# Editing a minibinder against a bacterial MpsC domain

The binder covers a mostly helical surface of the Na+-translocating membrane potential-generating system MpsC domain-containing protein. Leucine, valine and methionine side chains form a nonpolar patch there, set among charged residues and short stretches of loop.

Target sequence: MTRKTKGQVEAEISQAVVKFELEYMGRGPSDVRTRLLQDMIVVRLQGILTPAERQLVKVEGVELIKQVRAKLLETGKSALKQSMEEITGLSAVSMHADLSTTTGERVILFVMADNVEEKFGGLRR

The 64-residue binder meets this surface with its second and third helices and the loop between them.

Starting binder: DDDDEEDARLFRRFQRVARRLRRRDPEQGRLYAAVAILFQRHDPDDRPYYRNTMRIFLREAEQQ

All structures and outcomes here are computed, and none has been tested experimentally. Each round edits the current lead, the best design so far. Residues belong to the binder unless marked as the target's.

## A34W + F57Y

What does A34W + F57Y do? It brings a large predicted loss. In the lead, A34 on helix 2 meets target L64, and F57 on helix 3 meets target V68, K71 and L72. The variant cannot be placed reliably, perhaps because tryptophan crowds the interface or the new hydroxyl is buried.

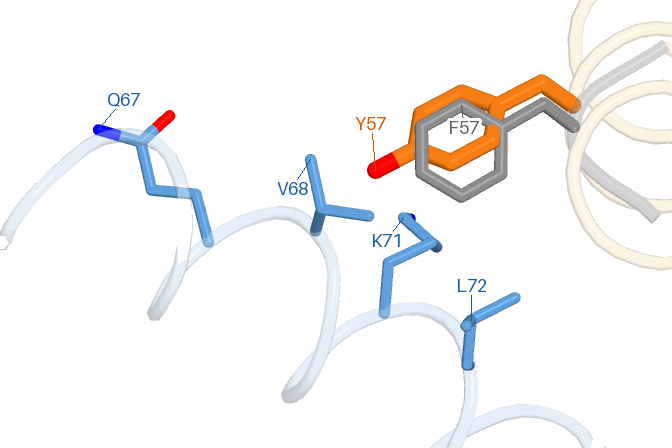
F57Y beside target Q67, V68, K71 and L72, with the old side chain gray, the new orange and the target blue. In every panel, a dashed line is a polar contact in that particular model; the text counts only contacts that most of the models share.

## I37V + E60D

How does shortening two side chains with I37V + E60D fare? Predicted binding is about the same, so the lead stays. Either residue at 37 only grazes target L56. On helix 3, D60 gives up target T75 but forms a salt bridge with target K71, possibly an even trade.

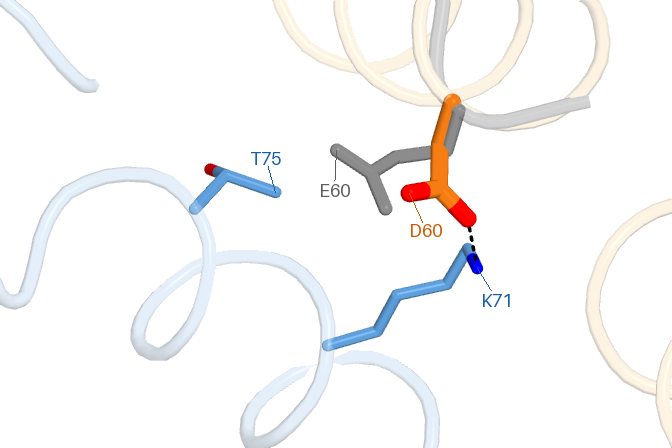
E60D with target K71 and T75.

## R30K + D46F

What follows from R30K + D46F? The pair is computed to be strongly unfavorable, leaving the binding geometry uncertain. R30 hardly reaches the target, whereas loop residue D46 pairs with target R27 and touches target T50. Losing that salt bridge is the likelier cause.

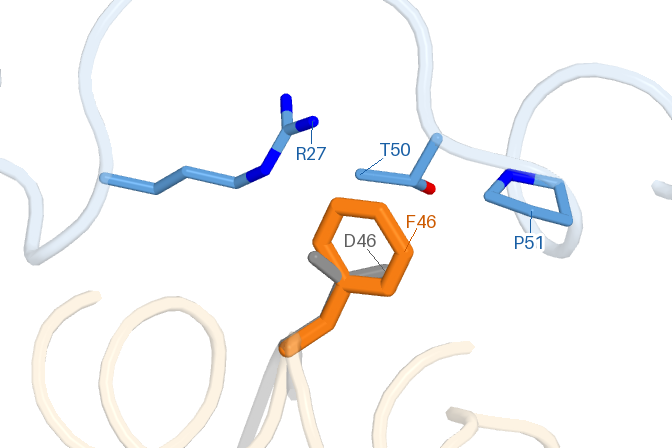
D46F near target R27, T50 and P51.

## V35F + D46N

And V35F + D46N? By the model, this variant is far less likely to bind, and no dependable complex emerges. Asparagine keeps the size of D46 without the charge that attracts target R27, while phenylalanine may overfill the space where V35 meets target V68.

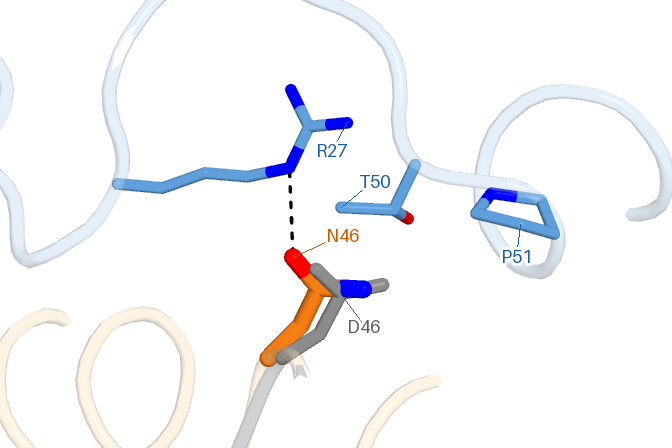
D46N near target R27, T50 and P51.

## Y32D + Y49L

What happens when Y32D + Y49L replaces two tyrosines? The result is a poorer predicted binder. Position 32 lets go of target K71. On helix 3, L49 keeps target M25 and R27 but loses target T50, E53, R69 and L72, suggesting that leucine cannot span the site. N52, F57 and E60 also shed contacts.

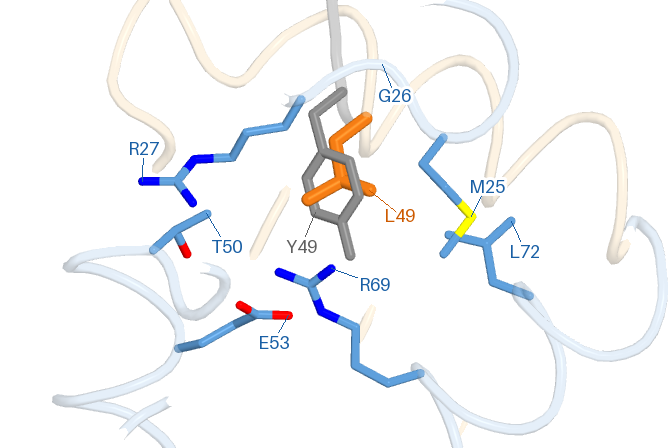
Y49L among target M25, G26, R27, T50, E53, R69 and L72.

## Q28W + L38N

How does Q28W + L38N, on helix 2, compare? It is a large predicted loss, with no trustworthy placement. The edits remove the glutamine that hydrogen-bonds to target K71 and put a polar amide where leucine lies against target A52, E53 and L56. Either could be responsible.

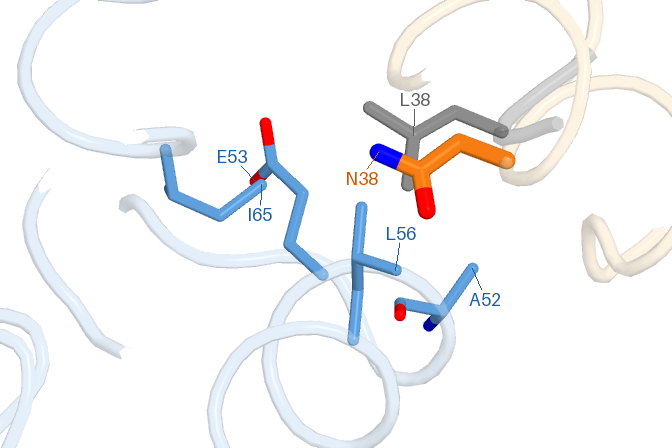
L38N facing target A52, E53, L56 and I65.

## L38G + Y49K

What about L38G + Y49K? The variant is a far poorer predicted binder, and its position is unresolved. Glycine removes the side chain covering target L56 and may loosen helix 2. Lysine would bring positive charge near target R27 and R69, probably repelling them.

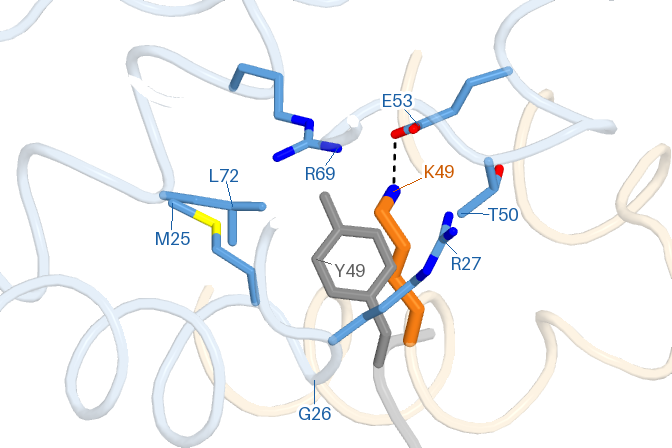
Y49K among target M25, R27, E53, R69 and L72.

## V35T + E60N

Does V35T + E60N change the prediction? Yes, it is computed to be strongly unfavorable. Without a reliable complex, the reasons are tentative: threonine would offer a hydroxyl to nonpolar target V68, and asparagine removes the negative charge beside target K71.

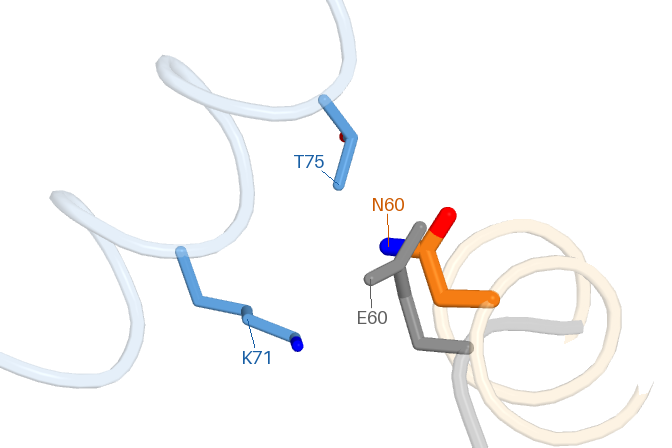
E60N with target K71 and T75.

## Y49F + Y50F

What comes of removing two hydroxyls with Y49F + Y50F? It gives a predicted gain and becomes the current lead. F49 loses hydrogen bonds to target E53 and R69 yet still nestles among target M25, R27, T50, R69 and L72. F50 loses its hydrogen bond to target T50, stays against it, and adds target A52 and E53. Those bonds may not have repaid the cost of taking the hydroxyls out of water.

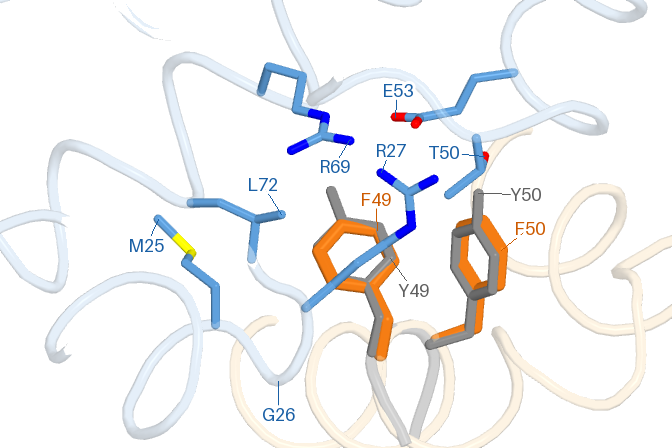
Y49F + Y50F with target M25, R27, T50, E53, R69 and L72.

## V35W + T53F

How does the interface take V35W + T53F? The model finds binding far less likely and settles on no clear arrangement. V35 and T53 already touch target V68 and L72, respectively, so large rings may force the surfaces apart.

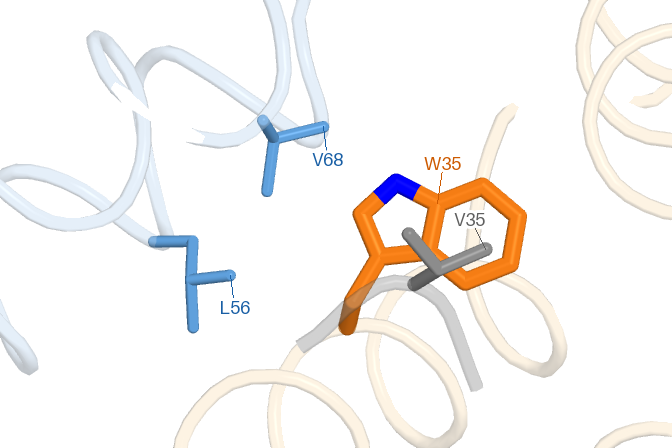
V35W laid onto the earlier design's pose, beside target L56 and V68.

## F49I + F50V

What does exchanging rings for branched side chains in F49I + F50V do? It causes a large predicted loss, with no credible bound structure. Both positions stay nonpolar, but the smaller residues probably cannot cover the surface from target M25 to target A52.

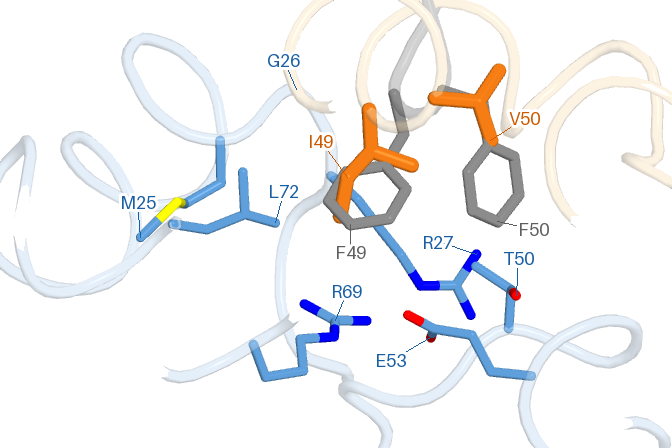
F49I + F50V with target M25, R27, T50, E53, R69 and L72.

## A34L + F50W

How does A34L + F50W fare? It is computed to be unfavorable. L34 keeps target L64 and adds target E60, I65 and V68, while W50 loses target A52. The contacts do not clearly explain the result, though either larger residue may fit awkwardly.

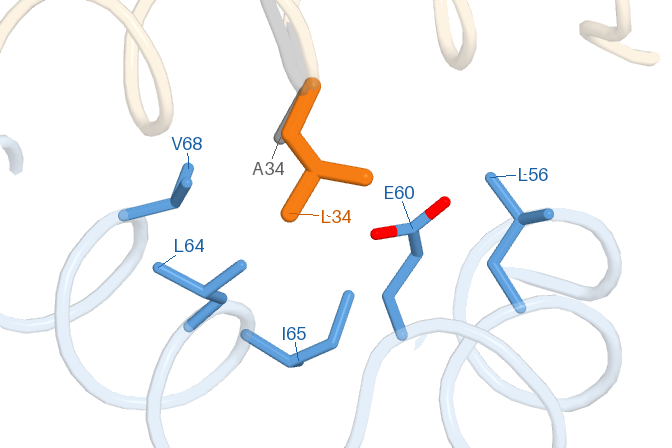
A34L near target L56, E60, L64, I65 and V68.

## L31I + P48R

What is the effect of L31I + P48R? It makes a better predicted binder, and both edits are kept. I31 retains target Q67 and V68, R48 reaches target G26, and nearby E27 gains a hydrogen bond to target Q67. These added contacts may help, but neither edit is tested alone.

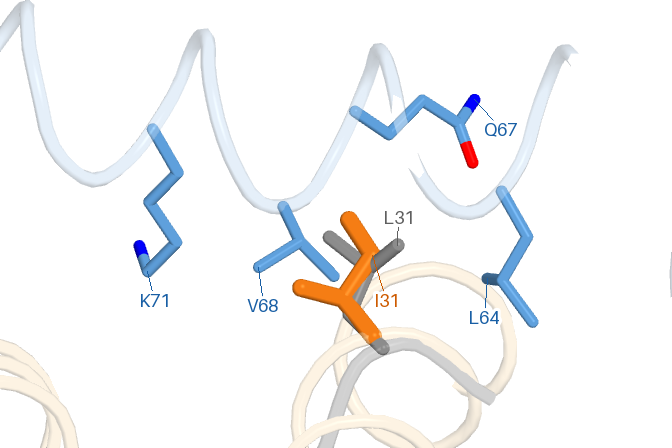
L31I beside target L64, Q67, V68 and K71.

## R41L + E62A

What happens when R41L + E62A removes two charges? The pair is computed to be favorable and joins the current lead. L41 only brushes target A52 and Q55, position 62 has no lasting contact before or after, and D43 loses target P51. The contacts leave this gain unexplained.

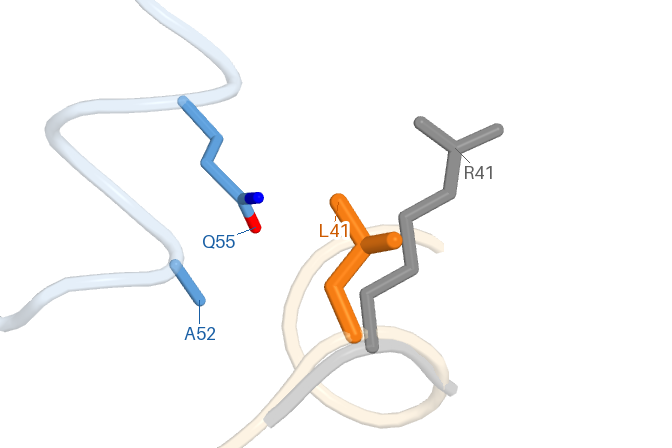
R41L near target A52 and Q55.

## F50S + N52I

Where does F50S + N52I leave the design? It is far less likely to bind, by the model. S50 loses the ring's hold on target T50 and A52. I52 still touches target M25, but its side chain cannot hydrogen-bond to the backbone of target Y24. Contacts also shift elsewhere, suggesting a wider disturbance.

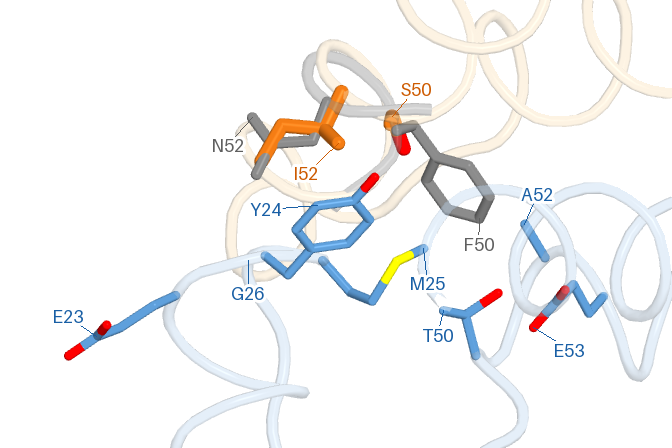
F50S + N52I with target Y24, M25, T50, A52 and E53.

## A34M + E60F

What does A34M + E60F bring? It brings a large predicted loss. M34 spreads onto target L56, I65 and V68, and F60 onto target K71 and E74. Meanwhile, F50 loses target A52, and N52 loses its bond to target Y24. The added bulk may lever helix 3 out of position.

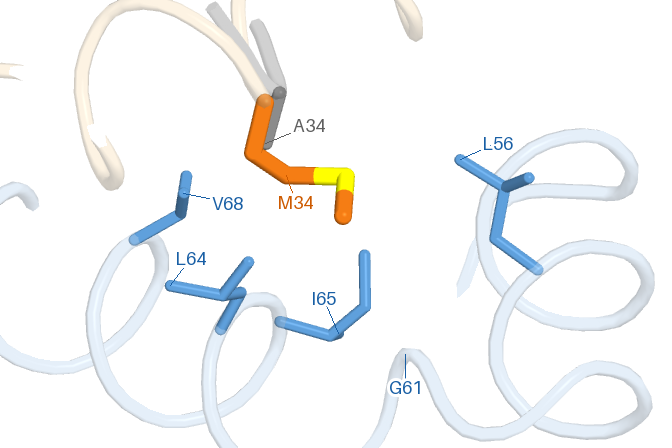
A34M among target L56, G61, L64, I65 and V68.

## N52H + E60D

How does N52H + E60D compare? It yields a far poorer predicted binder. H52 keeps the bond to the backbone of target Y24, and D60 trades target T75 for a salt bridge to target K71, so the contacts explain little. E60D is tolerated alongside I37V in the starting design, which casts some suspicion on histidine.

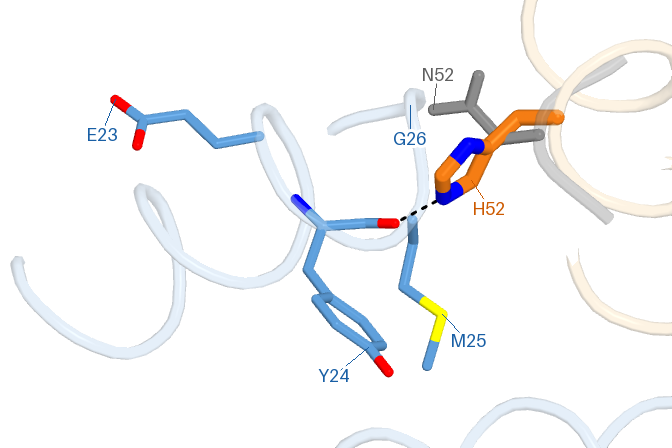
N52H beside target E23, Y24, M25 and G26.

## L38M + L41M

What do the methionines of L38M + L41M do? They leave predicted binding essentially unchanged and are not kept. M38 preserves leucine's contacts and adds target I65, while M41 rests more fully on target A52 and Q55. This patch seems to tolerate flexible nonpolar residues.

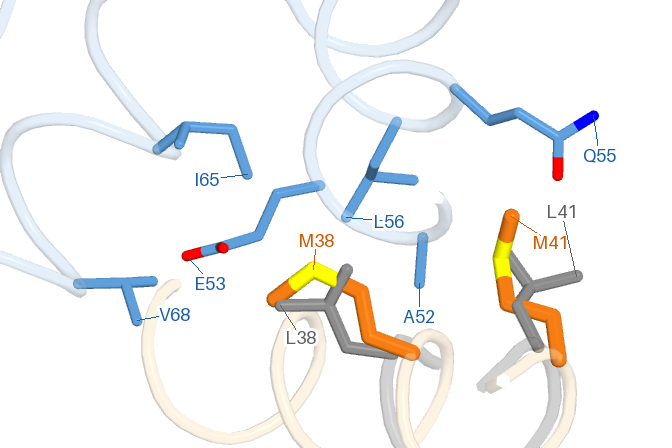
L38M + L41M with target A52, E53, Q55, L56, I65 and V68.

## What this target wants

The best design carries L31I + R41L + P48R + Y49F + Y50F + E62A. It is a far better predicted binder than the start, with a confidently modelled interface.

Final binder: DDDDEEDARLFRRFQRVARRLRRRDPEQGRIYAAVAILFQLHDPDDRRFFRNTMRIFLREAAQQ

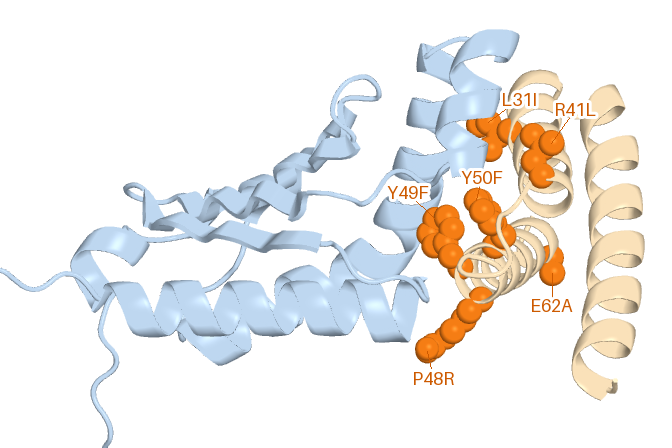
The final complex, with the target pale blue, the binder pale orange and edited side chains as orange spheres.

On helix 3, the predictions favor phenylalanines at 49 and 50, covering target M25, R27, T50, A52, R69 and L72. T53, I56 and F57 surround target L72. On helix 2, they favor modest nonpolar residues: I31 and V35 against target V68, alanine at 34 against target L64, and leucine or methionine at 38 against target L56.

The favored design also keeps polar partners: D46 for target R27, N52 for the backbone of target Y24, and Q28 for target K71.

Because edits come in pairs, blame on any one is provisional. Still, the predictions argue against bulk at 34 and 35, smaller residues at 49 and 50, glycine or asparagine at 38, and losing the acid at 46 or 60. Adding contacts does not by itself improve predicted binding.